# Mutating a minibinder against an AMP-binding enzyme

The target is an AMP-binding enzyme from Phenylobacterium sp., possibly a single domain of it.

Target sequence: MVDDLVRNRTEDGAADILTVGGVRIDAGEIERVIEGHDSVAEAACVGAADGVHAYVVVASDARATDVLEADLKGLVRRDVGPAAAPVEVRFLSGLPRAKSGAVVRRILRKVAAGDLSNLGDPASLVEPAVLDELLKSPASA

Starting 90-residue minibinder: SLEGYTDEQKEEVYKALIREGQRTERMGKRLKAEAERERRAARPGSEAAERFSKASDKFEQIILQAQLAIKVSKRRLRKARERIERARAQ

Modelled complex:
């Protein structure tokens, strides 16, 4: 139900802007709200045809649970708005990072779209194992 | 677990965690720089060059994890201080 998606041309922040039922939704705002949660270490949000996908790394003293997922969706509903509440949340052990340290949002956008082809050379990432984790996504099956 | 800790006690714990993370980050940066220096001194394509390259990547992972722990601890510290200030204002 995404009417329009405008993509950010940089990899340093979430600038994907969606229009859903006439409401503008900023994936970057969702990302910032999610990163404010004490159990979240970091997050990256990207837009897809089915809405915003949030890739979330939990803090080392927290667990990735259905309760936390519900809390994050509730937080998004409250602080961003009910049109943003259908955010897809997926927990990862880490975000895909180039050797520069930058999150490679291109990879996350492809995974969110269900396109697991051409994710790039695993050796280009600081931790290649993150690609293996992304390839096993239930949402991508 | 910090269950049962006052916000003042939590503040002290978070400050300690930030210092620990900063020490780990400095150590990681130092070890990564040494691994990169050894990599450049080794013959290109050699097994030694590859081992030092892998060590450098490992230390980069340690640096990133330390930076993330510092970020989380700083956010939690800010929130604890805000709660302390609110309580004192009442």
């Amino acid at each position: 139900m995404v009417d329009d998606l405008v993509r950010n041309r940089t990899e340093d922040g979430a600038a994907d802007i969606l229009t859903v039922g006439g409401v503008r939704i900023d994936a970057g705002e969702i990302e910032r709200v999610i990163e404010g949660h004490d159990s979240v270490a970091e997050a990256a949000c990207v837009g897809a045809a089915d809405g915003v996908h949030a890739y979330v790394v939990v803090a080392s003293d927290a667990r990735a649970t259905d309760v936390l997922e519900a809390d994050l969706k509730g937080l998004v509903r409250r602080d961003v708005g009910p049109a943003a509440a259908p955010v897809e949340v997926r927990f990862l052990s880490g975000l895909p990072r180039a050797k520069s340290g930058a999150v490679v949002r291109r990879i996350l956008r492809k995974v969110a779209a269900g396109d697991l082809s051409n994710l790039g050379d695993p050796a280009s990432l600081v931790e290649p194992a993150v690609l293996d984790e992304l390839l096993k996504s239930p949402a991508s099956a | 677990s910090l269950e049962g800790y006052t916000d003042e006690q939590k503040e002290e714990v978070y400050k300690a965690l930030i210092r620990e993370g900063q020490r780990t980050e400095r150590m990681g940066k130092r070890l990564k720089a040494e691994a990169e220096r050894e990599r450049r001194a080794a013959r290109p394509g050699s097994e030694a060059a590859e081992r030092f390259s892998k060590a450098s990547d490992k230390f980069e992972q340690i640096i990133l994890q330390a930076q993330l722990a510092i970020k989380v601890s700083k956010r939690r510290l800010r929130k604890a201080r805000e709660r302390i200030e609110r309580a004192r204002a009442q």

The site is mostly loops, with a little helix and strand. It covers target residues Glu35 to Glu42, Ala59 to Asp61, Arg97, Lys99 to Gly101, and Leu125 to Glu127, and the starting binder meets it with helix 2. All structures and changes in binding here are computed, not measured.

## Round 1: K32H, R75K

Binder Lys32, in helix 1, has no steady target contact. Binder Arg75 hydrogen-bonds to the backbone of target Glu35, His37 and Val40. Predicted binding improves greatly, making this the best design so far.

Lys75 keeps those bonds, His32 stays out of contact, and binder Glu60 shifts from target Val126 to a salt bridge with target Lys99. Lysine may fit the backbone cluster better, though neither mutation is tested alone.

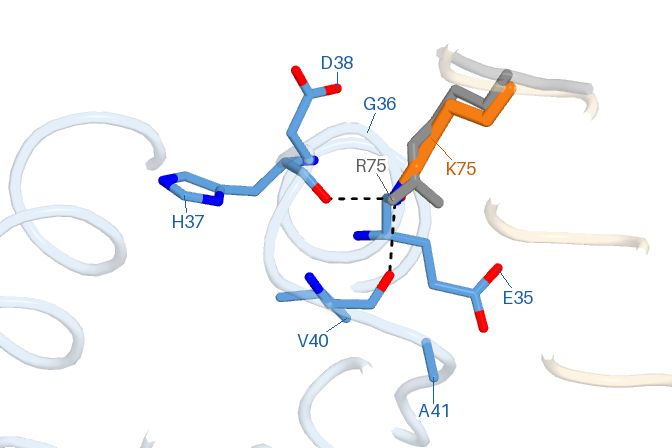
R75K beside target Glu35, His37 and Val40, with the old side chain gray, the new one orange and target residues blue. The close-ups each come from a single predicted structure, whose polar contacts are dashed; some don't hold up in repeat predictions, and the text doesn't count them.

## Round 2: E60M, L64T

Binder Glu60 pairs with target Lys99, while Leu64 rests against target Arg97, Val126 and Glu127. The variant is predicted to be affinity-lowering and is dropped.

Met60 reaches target Val126, and Thr64 retains only target Arg97. The cost may come from putting a polar group at position 64, but the two mutations are not separated.

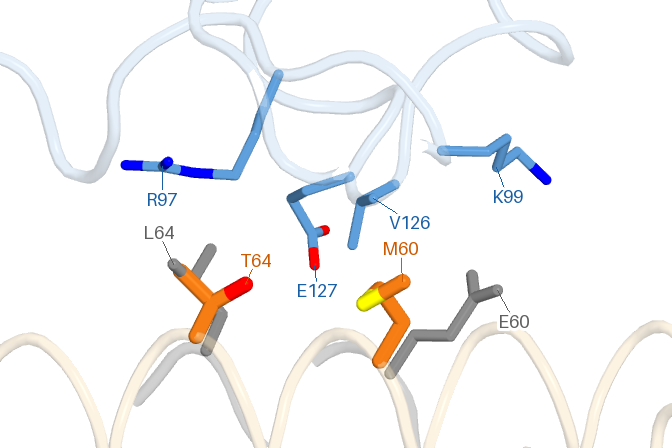
L64T and E60M with target Arg97, Lys99, Val126 and Glu127.

## Round 3: E60F, V72Y

Aromatic rings replace binder Glu60, the partner of target Lys99, and binder Val72, which touches target Ala41 and Ala59. The computed effect is strongly unfavorable, and neither is kept.

The binder cannot be placed reliably, so contacts offer no explanation. Tyrosine may be too bulky beside the two alanines.

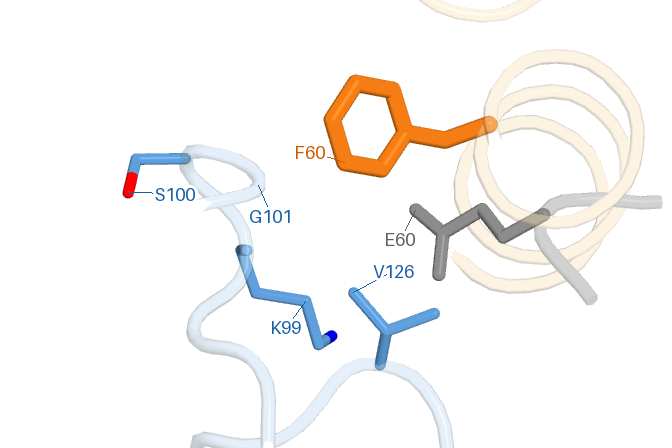
E60F near target Lys99, Ser100, Gly101 and Val126.

## Round 4: L68A, K79M

Binder Leu68 lies against target Glu42. Binder Lys79 bonds to the backbone of target Gly36 and pairs with target Asp38. Predicted binding deteriorates sharply, and the variant is set aside.

No trustworthy binding mode emerges. Losing both nonpolar bulk and a complementary charge is a plausible cause.

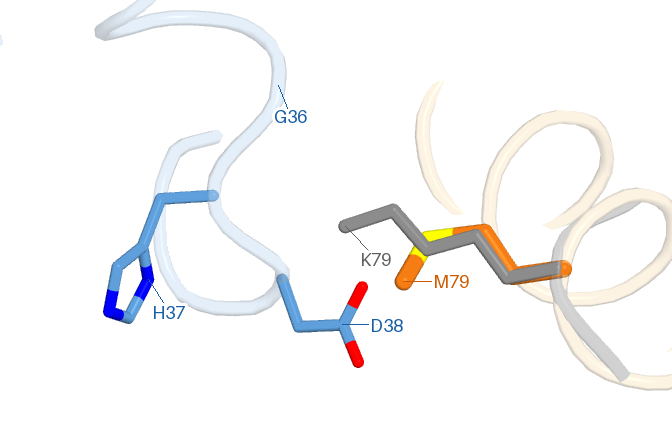
K79M laid onto the earlier design's pose, with target Gly36, His37 and Asp38.

## Round 5: E60K, Q65R, K71R, V72M

Binder Glu60 and Lys71 pair with target Lys99 and Glu35, respectively. Binder Gln65 grazes target Glu127, and Val72 meets target Ala41 and Ala59. The set is modelled as strongly affinity-lowering and is discarded.

Arg65 gains a salt bridge to target Glu127, and Met72 keeps both alanine contacts. However, Lys60 loses its bridge and Arg71 sits near target Arg97, so repulsion may outweigh the gain.

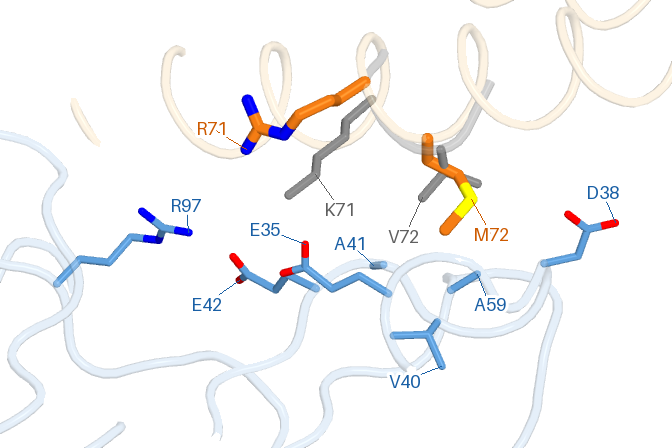
V72M and K71R with target Glu35, Ala41, Ala59 and Arg97.

## Round 6: L17R, M27E, E60M, A69D

Binder Leu17, Met27 and Ala69 lack steady target contacts, while Glu60 pairs with target Lys99. The predicted effect is favorable, and all four mutations join the best design so far.

Arg17 reaches from helix 1 to form a salt bridge with target Asp61. Met60 leans on target Val126, Asp69 skims target Ser60, and Glu27 makes no lasting contact. The new bridge may help, though this round cannot assign credit.

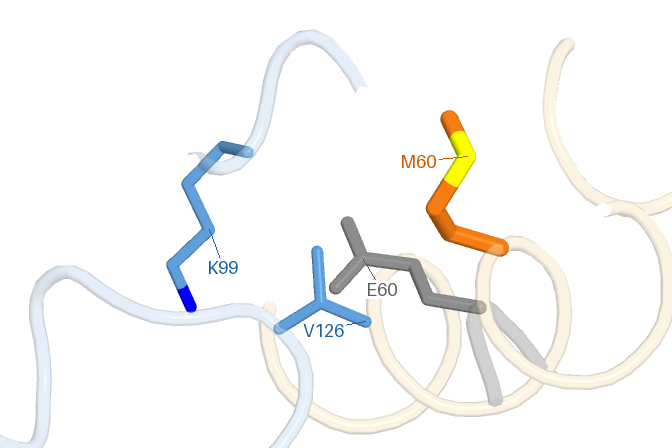
E60M with target Lys99 and Val126.

## Round 7: Q61I, V72W, K75F, R76H

Binder Gln61 hydrogen-bonds to target Val126 and Glu127, and Val72 touches the two target alanines. Binder Lys75 holds the target backbone, while Arg76 engages target Asp38 and Asp61. Modelled binding falls far below the best design so far, which stands.

The complex is too uncertain to read. Removing so many polar contacts while adding bulky rings probably spoils the fit.

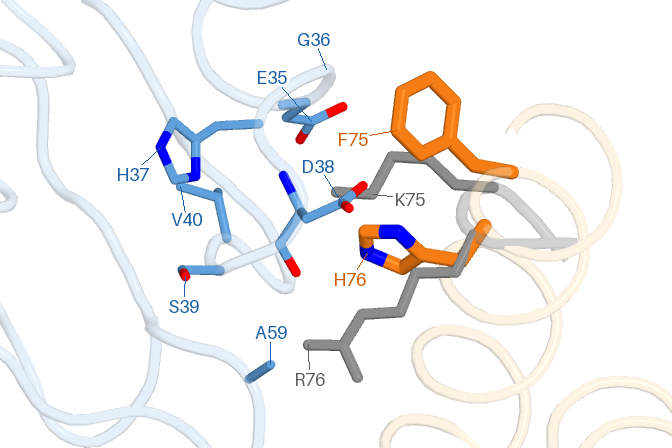
K75F and R76H laid onto the earlier design's pose, with target Glu35 to Val40 and Ala59.

## Round 8: Q61Y, K79H

Binder Gln61 bonds to target Val126 and Glu127, and Lys79 to target Gly36 and Asp38. The variant is predicted to be roughly affinity-preserving and is not carried forward.

Tyr61 rests on target Val126, while His79 touches and hydrogen-bonds to target Asp38. These contacts may make up for those lost.

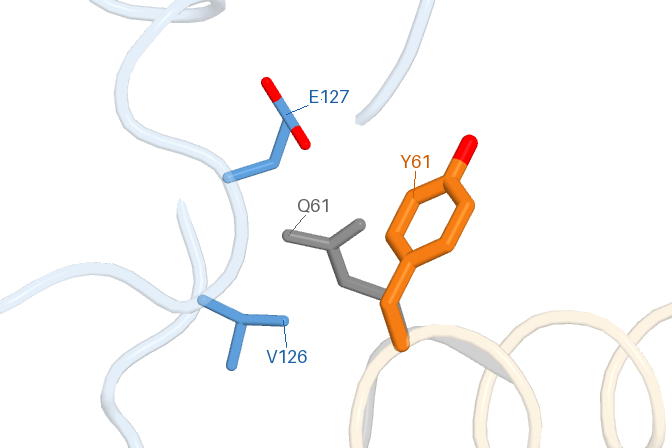
Q61Y with target Val126 and Glu127.

## Round 9: L64E, D69R, K71E, R76Q

Binder Leu64 contacts target Arg97, and Asp69 brushes target Ser60. Binder Lys71 and Arg76 pair with target Glu35 and Asp61, respectively. The computed effect is highly unfavorable, and the set is dropped.

There is no dependable pose to inspect. Stripping two positive charges from opposite an acidic surface is a likely contributor.

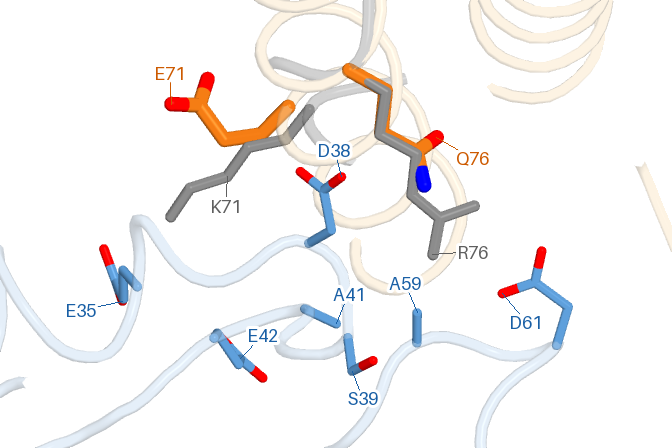
R76Q and K71E laid onto the earlier design's pose, with target Glu35, Asp38 and Asp61.

## Round 10: R17V

Binder Arg17 forms a salt bridge with target Asp61. Predicted binding deteriorates greatly, so arginine stays.

Val17 has no steady target contact, and binder Asp57 loses its packing against target Lys99. This single mutation suggests that the bridge from helix 1 matters a great deal.

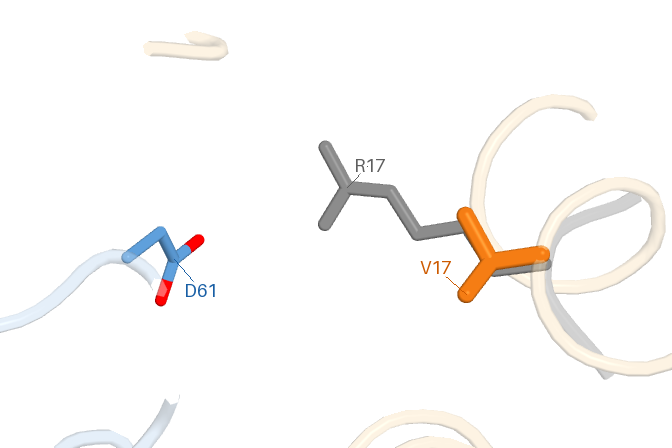
R17V with target Asp61.

## Round 11: K71T

Binder Lys71 pairs with target Glu35. The mutation is modelled as affinity-lowering and is not kept.

Thr71 makes no lasting contact. Short and uncharged, it presumably cannot replace lysine's attraction to the carboxylate.

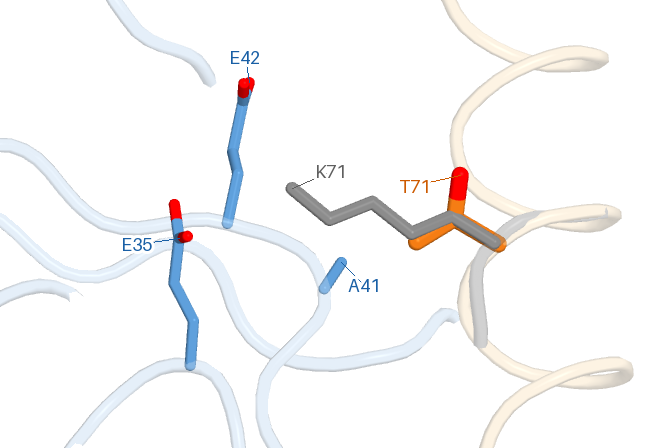
K71T with target Glu35, Ala41 and Glu42.

## Round 12: L68I

Binder Leu68 sits against target Ala41 and Glu42. The predicted effect is unfavorable, and leucine remains.

Ile68 touches the same residues, but binder Val72 loses target Ala59 while Leu64 gains target Gly101 and Val126. Branching nearer the backbone may shift how the helix sits, though the contacts give no clear answer.

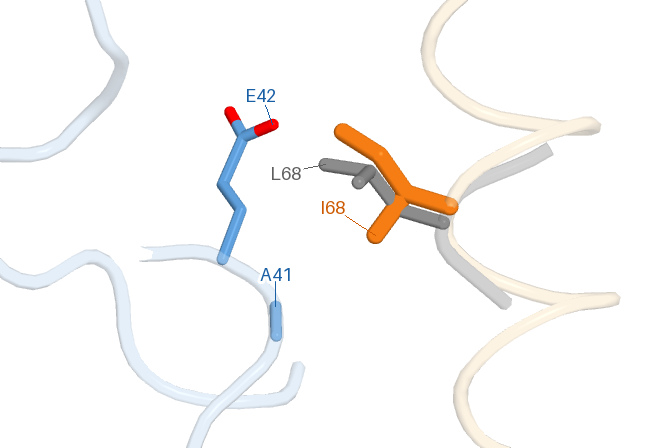
L68I with target Ala41 and Glu42.

## Round 13: Q61R, L64D

Binder Gln61 bonds to target Val126 and Glu127, and Leu64 lies against target Arg97. Computed binding weakens relative to the best design so far, which is retained.

Arg61 forms a salt bridge with target Glu127, as does Asp64 with target Arg97, while binder Leu68 loses target Ala41. The new pairs may not repay the cost of removing water from their charges.

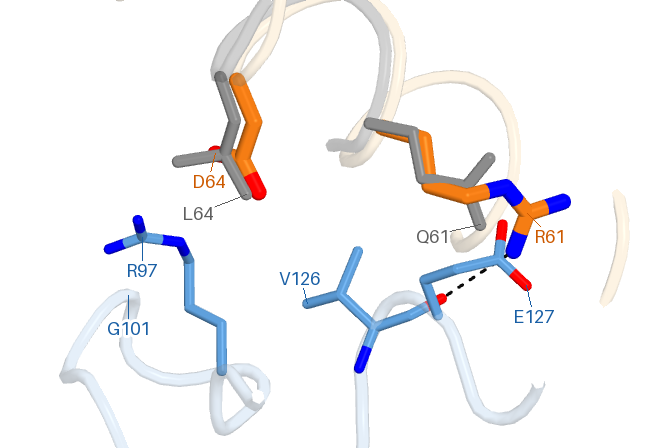
Q61R and L64D with target Arg97, Val126 and Glu127.

## Round 14: K75S, R76E

Binder Lys75 bonds to the backbone of target Glu35, His37 and Val40, and Arg76 engages target Asp38 and Asp61. The pair is predicted to be strongly affinity-lowering and is discarded.

The binder's placement becomes uncertain. Serine probably lacks the reach, and glutamate would face two acidic residues.

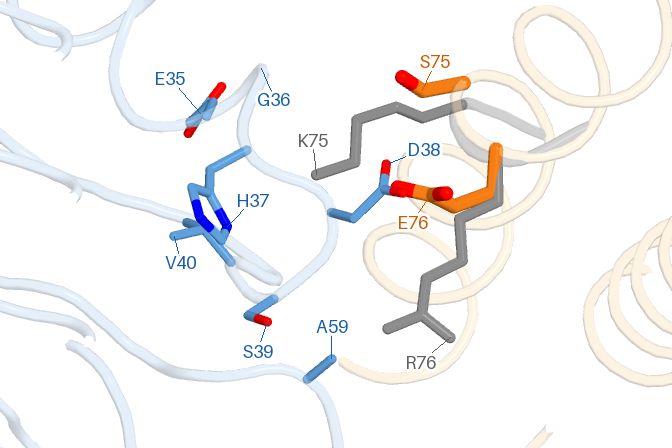
K75S and R76E laid onto the earlier design's pose, with target Glu35 to Val40 and Ala59.

## Round 15: R76I

Binder Arg76 hydrogen-bonds to the backbone of target Asp38 and pairs with target Asp61. The modelled effect is very unfavorable, so arginine is kept.

Ile76 only grazes target Asp38. Losing both polar links apparently far outweighs a new hydrogen bond between binder Asp69 and target Ser60.

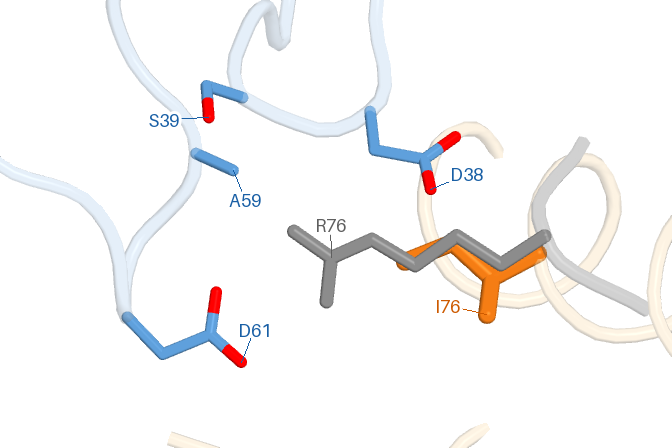
R76I with target Asp38, Ser39, Ala59 and Asp61.

## Round 16: K75V

Binder Lys75 donates hydrogen bonds to the target backbone and rests on target Gly36. Predicted binding deteriorates, and lysine stays.

Val75 just brushes target Glu35, Gly36 and Asp38, and binder Arg17 loses its bridge to target Asp61. The position seems to need a long hydrogen-bond donor.

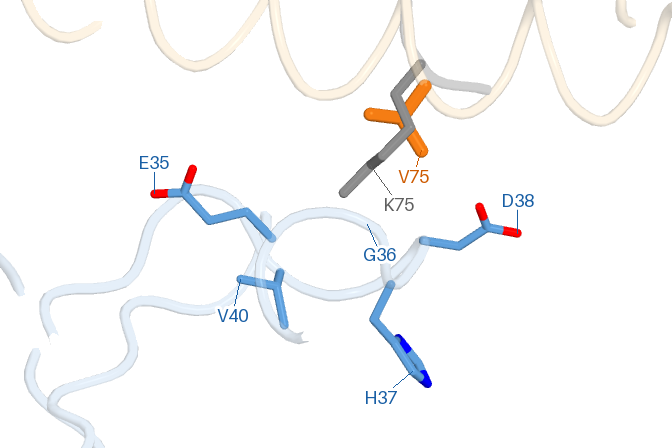
K75V with target Glu35, Gly36, His37, Asp38 and Val40.

## Round 17: R17H, K79R

Binder Arg17 pairs with target Asp61, while Lys79 engages target Gly36 and Asp38. The variant is computed to be affinity-lowering and is dropped.

Arg79 preserves lysine's contacts, whereas His17 has no steady partner. The lost bridge is the likelier cause, in line with round 10.

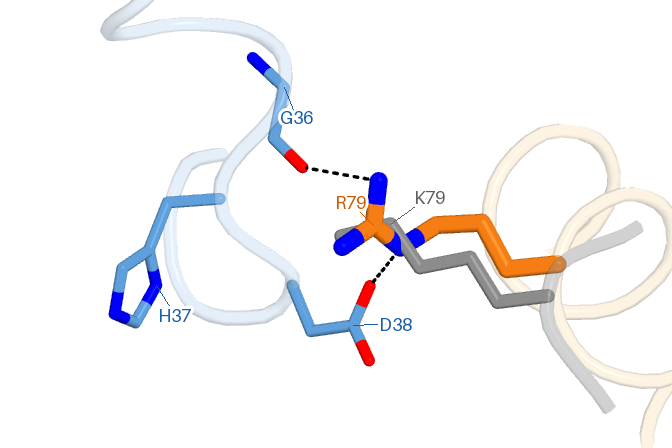
K79R with target Gly36, His37 and Asp38.

## Round 18: M60I, Q65H, L68Y, R76I

Binder Met60 touches target Val126, and Gln65 skims target Ser60. Binder Leu68 covers target Ala41 and Glu42, and Arg76 holds target Asp38 and Asp61. The predicted effect is strongly unfavorable, and none is kept.

No reliable complex results. R76I was very costly alone and may suffice to explain this.

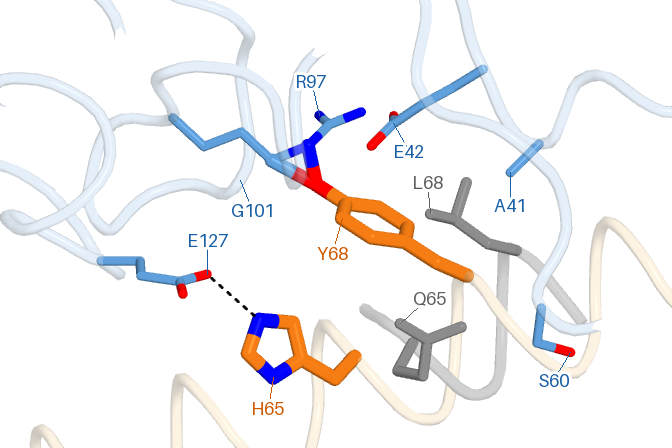
L68Y and Q65H with target Ala41, Glu42, Ser60 and Glu127.

## Round 19: L64V

Binder Leu64 rests against target Arg97. Predicted binding improves, and this becomes the best design so far.

Val64 keeps that contact, while binder Gln61 loses its hydrogen bond to target Glu127. The contacts do not explain the gain, though a smaller nonpolar side chain may fit more easily.

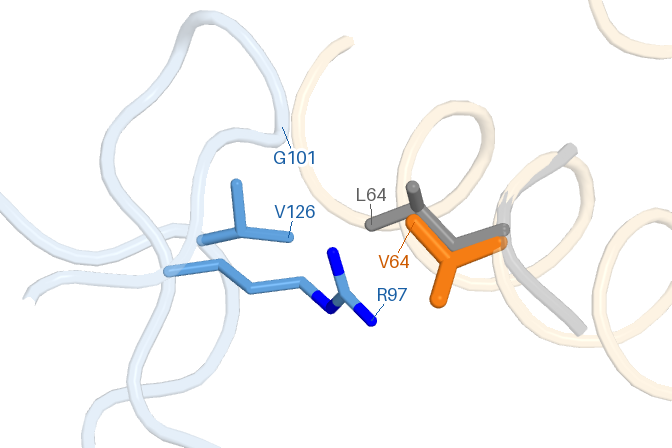
L64V with target Arg97, Gly101 and Val126.

## The best design overall

The round 19 variant ranks highest, carrying L17R, M27E, K32H, E60M, L64V, A69D and R75K. It is predicted to bind far better than the start, with a confidently modelled interface.

Final sequence: SLEGYTDEQKEEVYKARIREGQRTEREGKRLHAEAERERRAARPGSEAAERFSKASDKFMQIIVQAQLDIKVSKKRLRKARERIERARAQ

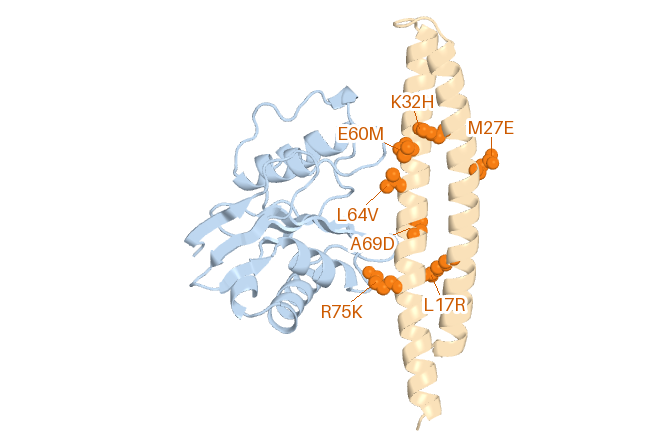
The final complex, with the target pale blue, the binder pale orange and side chains that differ from the start as orange spheres.

## What this target wants

The predictions favor long, positive binder side chains facing the target's acidic patch. Arg17 and Arg76, both paired with target Asp61, are the costliest to lose among those replaced singly. Lys71 pairs with target Glu35, and Lys75 bonds to the target backbone. Positions 61 and 79 appear more flexible, accepting tyrosine and histidine together.

Along the rest of helix 2, the predictions favor modest nonpolar residues: Met60 on target Val126, Val64 on target Arg97, and Leu68 and Val72 around target Ala41. Shape matters, since valine outranks leucine at 64 while leucine outranks isoleucine at 68.

The predictions disfavor short or uncharged replacements at binder positions 17, 71, 75 and 76. Polar residues at 64 and aromatic rings at 68 or 72 also look best avoided, although that evidence comes only from combined mutations.